Designing a minibinder against a gene transfer agent family protein

The target is a gene transfer agent family protein from the Rhizobium/Agrobacterium group.

Target sequence: MTPPKSLGEVTLPFGDGEYTFNLTWELACSWERDNGRSLFSTFNQMVQARAAMLIDIRSILHLGLVGGGMTPIEATSKVKTWVENRPIAESMPTVLTVVESFLFGTDKDVDTADG

Starting binder sequence: SEVKLSPKQQEMLEEVIKKYREAAKTGSEAAFEEFKKAFRKLLSTLSREEAKQAKGAFIKYMASQ

Folding the sequences together gives this model.
Amino acid sequence: MTPPKSLGEVTLPFGDGEYTFNLTWELACSWERDNGRSLFSTFNQMVQARAAMLIDIRSILHLGLVGGGMTPIEATSKVKTWVENRPIAESMPTVLTVVESFLFGTDKDVDTADG
Amino acid sequence: SEVKLSPKQQEMLEEVIKKYREAAKTGSEAAFEEFKKAFRKLLSTLSREEAKQAKGAFIKYMASQ
């Protein structure tokens, strides 16, 4: 049985290919519990000040991959290779899109509703 | 925010805020999906640029809660 798709599921270029990210409400709440900080405040800082902790970028992309269907072990390997071992500027657009998609859906979702 | 909303769009925004508060209060995935549906309905009435500005303004609102 395929799990229901959330409105925030997005497929993006990441590292060596395209990967599906789906940061769900449950995963976002888990992130906040684990980090002791508001995801929304963190995201606002990323958008407004272009400032982000490296561990936040890594952890958000990891959870997005897991929510998109990747096993936790595989997701850990992917973020190690393509986030931790790469210039962080490569990951900033990706993490912003993942959280924006979680919050609002994608422009594709809006266009798809019309068509 | 700098986005001007029609009276109908303002009503939609009030519904978005209500749904967000419900989702935040309950922690419910279903309530959060209802919030997203309401927001997407509002966004569908806006130009691409207006939608971008509305998202930015709402991010600031959420961060202040």
């Amino acid at each position: 049985m395929t799990p229901p798709k959330s409105l925030g599921e997005v497929t993006l270029p990441f590292g060596d290919g395209e990967y599906t990210f789906n940061l769900t409400w449950e995963l976002a709440c888990s992130w906040e519990r684990d980090n002791g900080r508001s995801l929304f405040s963190t995201f606002n800082q990323m958008v407004q000040a272009r400032a982000a902790m490296l561990i936040d970028i890594r952890s958000i992309l990891h959870l997005g991959l897991v929510g998109g269907g990747m096993t936790p072990i595989e997701a850990t390997s992917k973020v190690k290779t393509w986030v931790e071992n790469r210039p962080i500027a490569e990951s900033m657009p990706t993490v912003l899109t993942v959280v924006e998609s979680f919050l609002f859906g994608t422009d594709k979702d809006v266009d798809t509703a019309d068509g | 925010s700098e986005v001007k909303l029609s009276p109908k769009q303002q009503e939609m925004l009030e519904e978005v805020i209500k749904k967000y508060r419900e989702a935040a209060k309950t922690g419910s995935e279903a309530a959060f999906e209802e919030f997203k549906k309401a927001f997407r309905k509002l966004l569908s009435t806006l130009s691409r640029e207006e939608a971008k500005q509305a998202k930015g303004a709402f991010i600031k609102y959420m961060a202040s809660q």

Nothing here was measured: every structure and every effect on binding is a model's prediction.

The first variant carries S44K, in the binder's second helix. Due to this mutation, the predicted interaction is undermined. S44 only grazes target V110, and with lysine there the model cannot place the binder with confidence. So marginal a contact does not explain the loss. The starting design remains the reference, the best design so far, on which each new variant is built.

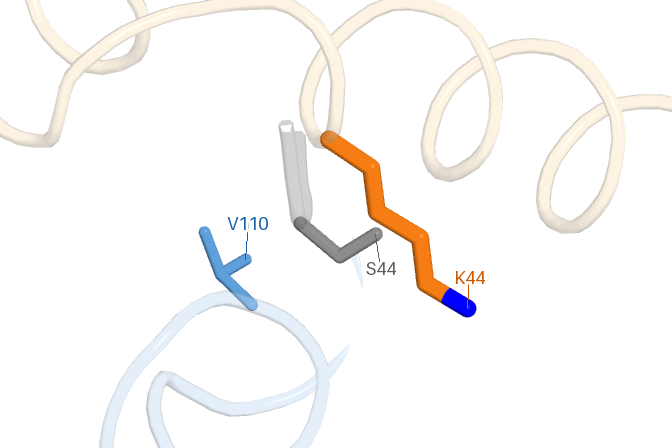
S44K beside target V110, with the old side chain in gray, the new one in orange and the target in blue. Each close-up shows one of several predicted models, with close polar atoms joined by dashes; the text goes by what most predictions agree on, which may be fewer bonds.

The K60Q variant, altered in the third helix, should bind the target about as well as the reference. Lysine and glutamine both rest against target Q48, which suggests that this contact does not need a positive charge. The reference keeps K60.

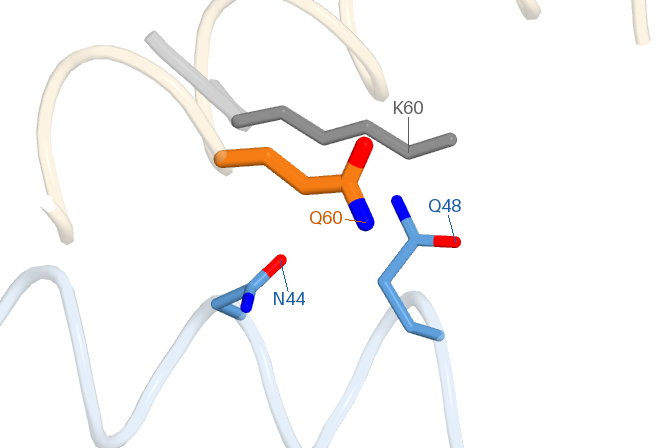
K60Q with target N44 and Q48.

Per the model, binding after K55L and I59E, both in the third helix, moves sharply downward. In the reference, K55 forms salt bridges with target E100 and D107 and leans on F104, while I59 sits against target F43, N44 and F104. The variant has no reliable placement. Leucine cannot form salt bridges, and glutamate brings a charge to an aromatic patch, so either could be responsible. Neither is kept.

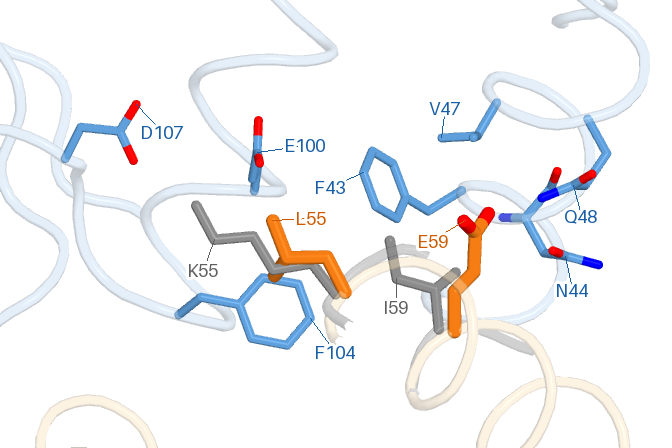
K55L and I59E overlaid on the reference pose, near target F43, N44, E100, F104 and D107.

Due to F35Y and S44K together, in the second helix, the predicted interaction is reinforced. F35 hardly reaches target L103, whereas Y35 packs against it and hydrogen bonds to its backbone. K44 makes no lasting target contact. Elsewhere, binder Y20 and A24 settle against target W25 as binder G27 loses its hydrogen bond there, and binder R40 trades packing on target L7 and D109 for a salt bridge with D107. Since S44K alone is unfavorable, the tyrosine's added hydroxyl is the likelier source of the gain. Both mutations enter the reference.

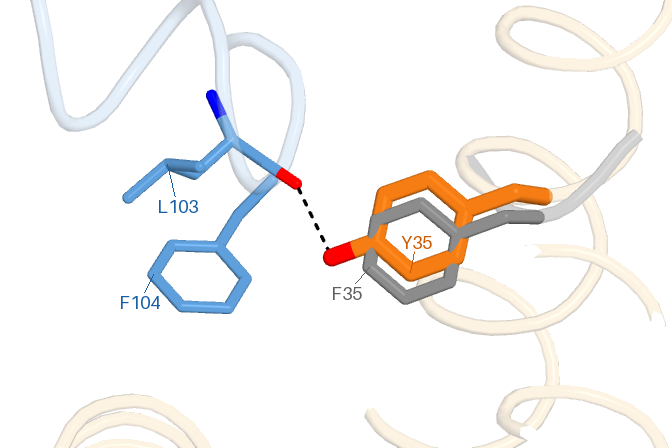
F35Y with target L103 and F104.

The variant with A23W in the first helix and F32Y in the second should bind much less tightly than the reference. A23 just brushes target W25, and F32 nestles against target W25 and F102. After the changes, no dependable pose emerges. Tryptophan may crowd the site, or the tyrosine hydroxyl may fit poorly among these rings. Both are dropped.

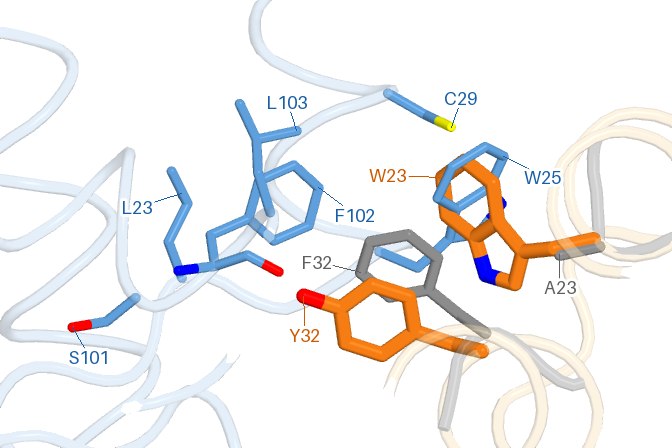
A23W and F32Y overlaid on the reference pose, near target W25, F102 and L103.

Per the model, binding after R40Q, in the second helix, moves upward. R40 hydrogen bonds to the backbone of target G105 and T106 and forms a salt bridge with D107. Q40 instead bonds to the backbone of target F104 and G105 and lies against T106. A shorter, neutral amide apparently suits this stretch of backbone well enough to outweigh giving up arginine's salt bridge. Q40 is carried forward.

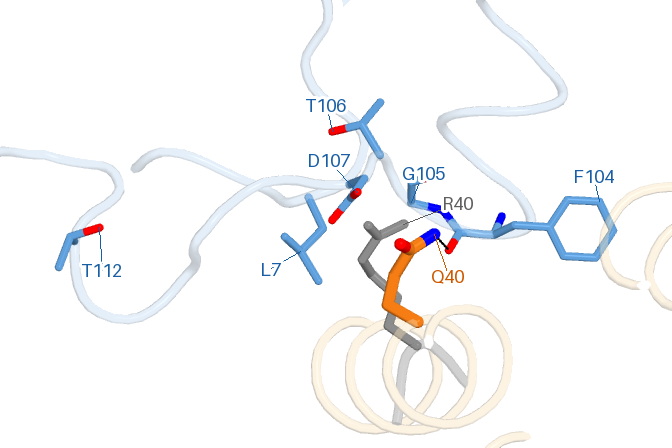
R40Q with target F104, G105, T106 and D107.

Due to A23V and F39W, in the first and second helices, the modelled interaction is undermined. V23 now presses on target W25, and W39 meets target F104 as F39 does. However, binder A24 loses its contact with W25, and binder E29 loses its packing on target T24 and its hydrogen bond to the W25 backbone. Valine may be displacing its neighbors, although the tryptophan could also contribute. The reference stands.

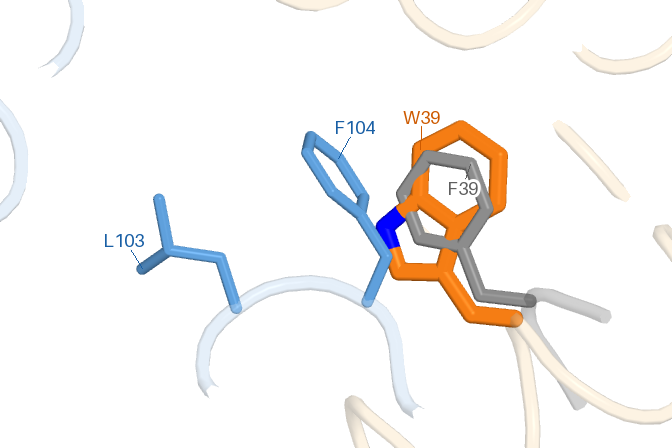
F39W with target L103 and F104.

The variant combining F32I and Q40N, both in the second helix, should bind far less tightly than the reference. Its position on the target is uncertain. Isoleucine removes the ring that lies against target W25 and F102, while asparagine, one carbon shorter than glutamine, may not reach the backbone of target F104 and G105. These effects cannot be separated, and neither mutation is retained.

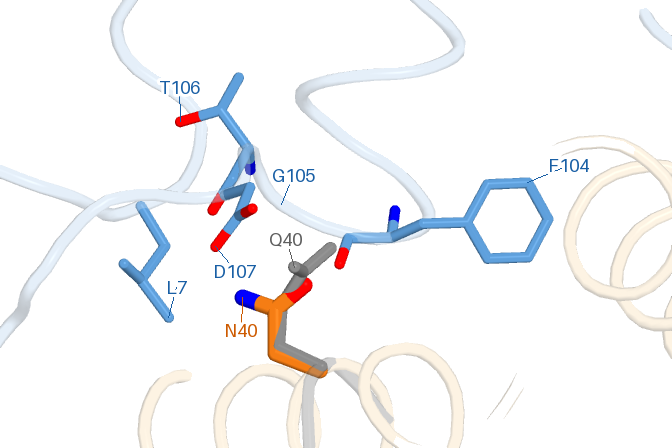
Q40N overlaid on the reference pose, near target F104, G105 and T106.

Per the model, binding after K44F in the second helix and K55Q in the third moves steeply downward. In the current reference, K44 has acquired a salt bridge with target D107, and K55 pairs with target E100 while touching F104. The variant removes both positive charges and cannot be placed reliably. Lost attraction to these acidic residues is a plausible cause, and both lysines stay.

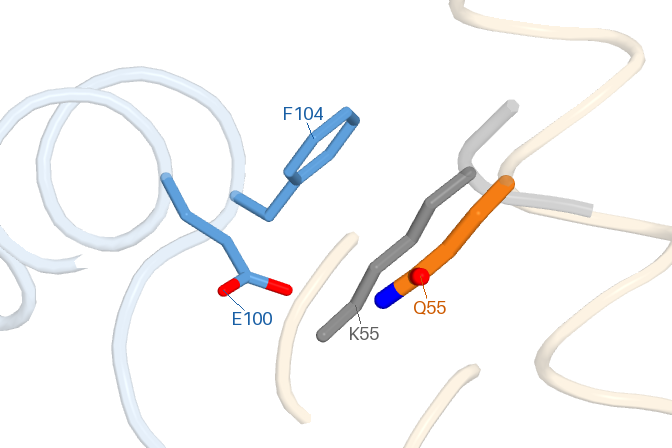
K55Q overlaid on the reference pose, near target E100 and F104.

Due to F32T in the second helix and A63L in the third, the predicted interaction is severely undermined. The model settles on no convincing arrangement. Small, polar threonine is probably a poor substitute for a ring against target W25 and F102. Leucine replaces an alanine that touches target S41, but its own effect is unknown. Both are discarded.

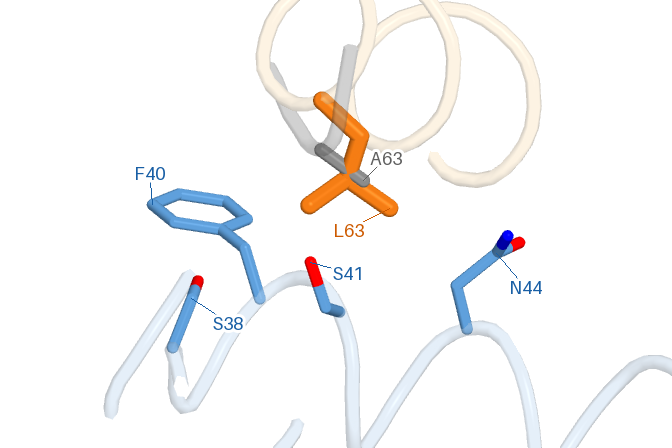
A63L overlaid on the reference pose, near target F40, S41 and N44.

The K60Q variant, now made from the updated reference, should bind about as well as that reference. Either side chain only skims target N44 and Q48, consistent with a position at the rim of the interface. K60 again stays.

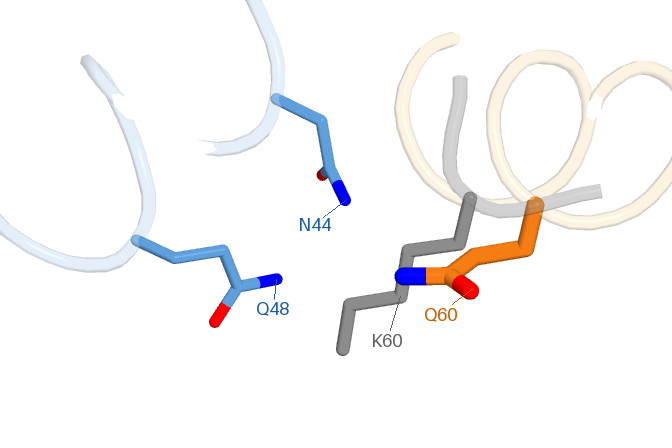
K60Q beside target N44 and Q48.

Per the model, binding after E29K, in the second helix, moves far downward. E29 lies against target T24 and W25 and hydrogen bonds to the backbone of W25 and E26. K29 still touches W25 and gains a salt bridge with target E26, but the backbone bonds disappear. Binder A24 and Y35 also lose their packing on target W25 and L103, respectively, though binder I59 gains target F40. A carboxylate can accept hydrogen bonds from backbone NH groups and lysine cannot, which probably matters more than the new charge pair. E29 is retained.

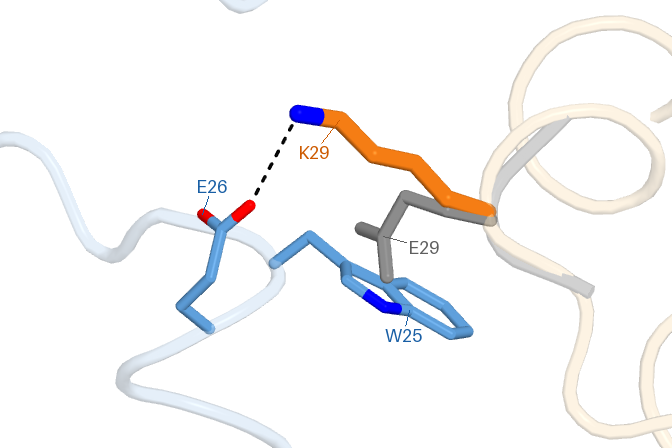
E29K with target W25 and E26, the old binder overlaid on the new pose.

Due to A23F, in the first helix, the computed interaction is undermined. F23 packs against target W25, but binder A24 loses that contact, and binder E29 loses target T24 and its bond to the W25 backbone. The same losses appear in the variant containing A23V, so extra bulk here seems to disrupt more useful contacts nearby. Alanine remains.

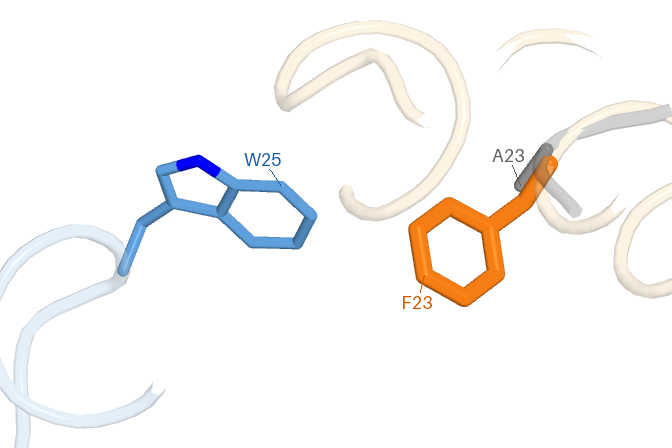
A23F with target W25, the old binder overlaid on the new pose.

The A63I variant, altered near the end of the third helix, should bind more tightly than the reference. Alanine reaches only target S41, whereas isoleucine covers F40, S41 and N44. Binder I59 also gains target F40, and binder Q40 adds packing on target G105 and a bond to the D107 backbone. Here a larger hydrophobic side chain appears to fill available space. This variant becomes the reference.

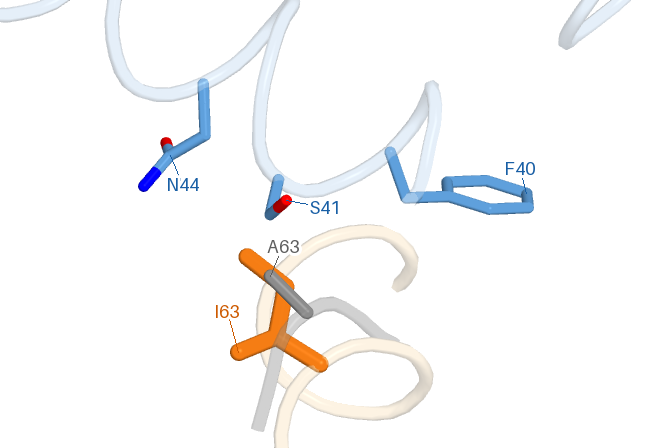
A63I with target F40, S41 and N44.

Per the model, binding after G56L and I59A, both in the third helix, moves upward. G56 has no persistent contact, while L56 reaches target V47 and Q48. A59 keeps target F40 and F43 but gives up N44 and F104. Binder K55 gains packing on target F43 and E100, and binder E29 loses its bond to the backbone of target E26. Moving bulk one turn along the helix may improve the fit, and replacing glycine may steady the helix, but neither mutation is tested alone. Both are kept.

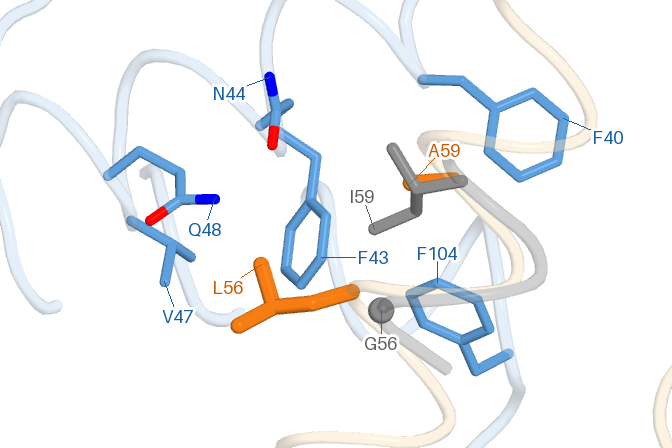
G56L and I59A with target F40, F43, N44, V47, Q48 and F104.

Due to K55W, in the third helix, the predicted interaction is greatly undermined. K55 lies along target F43, E100 and F104 and forms a salt bridge with E100. With tryptophan, the model finds no trustworthy pose. The site probably suits lysine's slender hydrocarbon chain and charged tip, and a bulky, neutral ring offers neither. K55 stays.

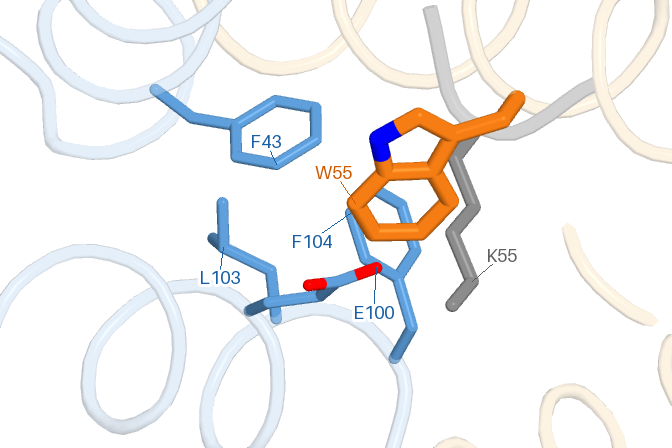
K55W overlaid on the reference pose, near target F43, E100, L103 and F104.

The best design overall carries F35Y, R40Q, S44K, G56L, I59A and A63I. It is predicted to bind far better than the starting design, and its interface is modelled with confidence.

Final binder sequence: SEVKLSPKQQEMLEEVIKKYREAAKTGSEAAFEEYKKAFQKLLKTLSREEAKQAKLAFAKYMISQ

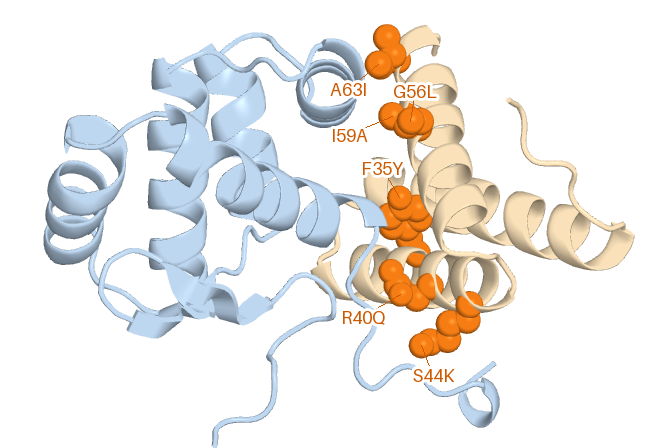
The final complex, with the target in pale blue, the binder in pale orange and the side chains that differ from the start as orange spheres.

Against this target, the predictions favor a binder whose second and third helices cover the aromatic surface with closely fitted hydrophobic side chains. Binder F32 meets target W25 and F102, binder F39 and F58 meet target F104, and binder Y20, F58, A59, M62 and I63 gather around target F40. Isoleucine is preferred to alanine at binder position 63, and leucine at 56, reaching target V47 and Q48, is favored together with alanine at 59.

They also favor polar groups that engage the target's backbone: glutamate at binder position 29 for W25, tyrosine at 35 for L103, and glutamine at 40 for F104 and G105. Position 55 appears to want lysine, which combines packing with a salt bridge to target E100, while position 60 accepts lysine or glutamine.

The changes to avoid are added bulk at binder position 23 and charge reversal at 29. Every variant that replaces F32 or K55 also has much weaker predicted binding, although only K55W isolates such a change. A new contact seems to be worth having only when it costs the neighboring residues little.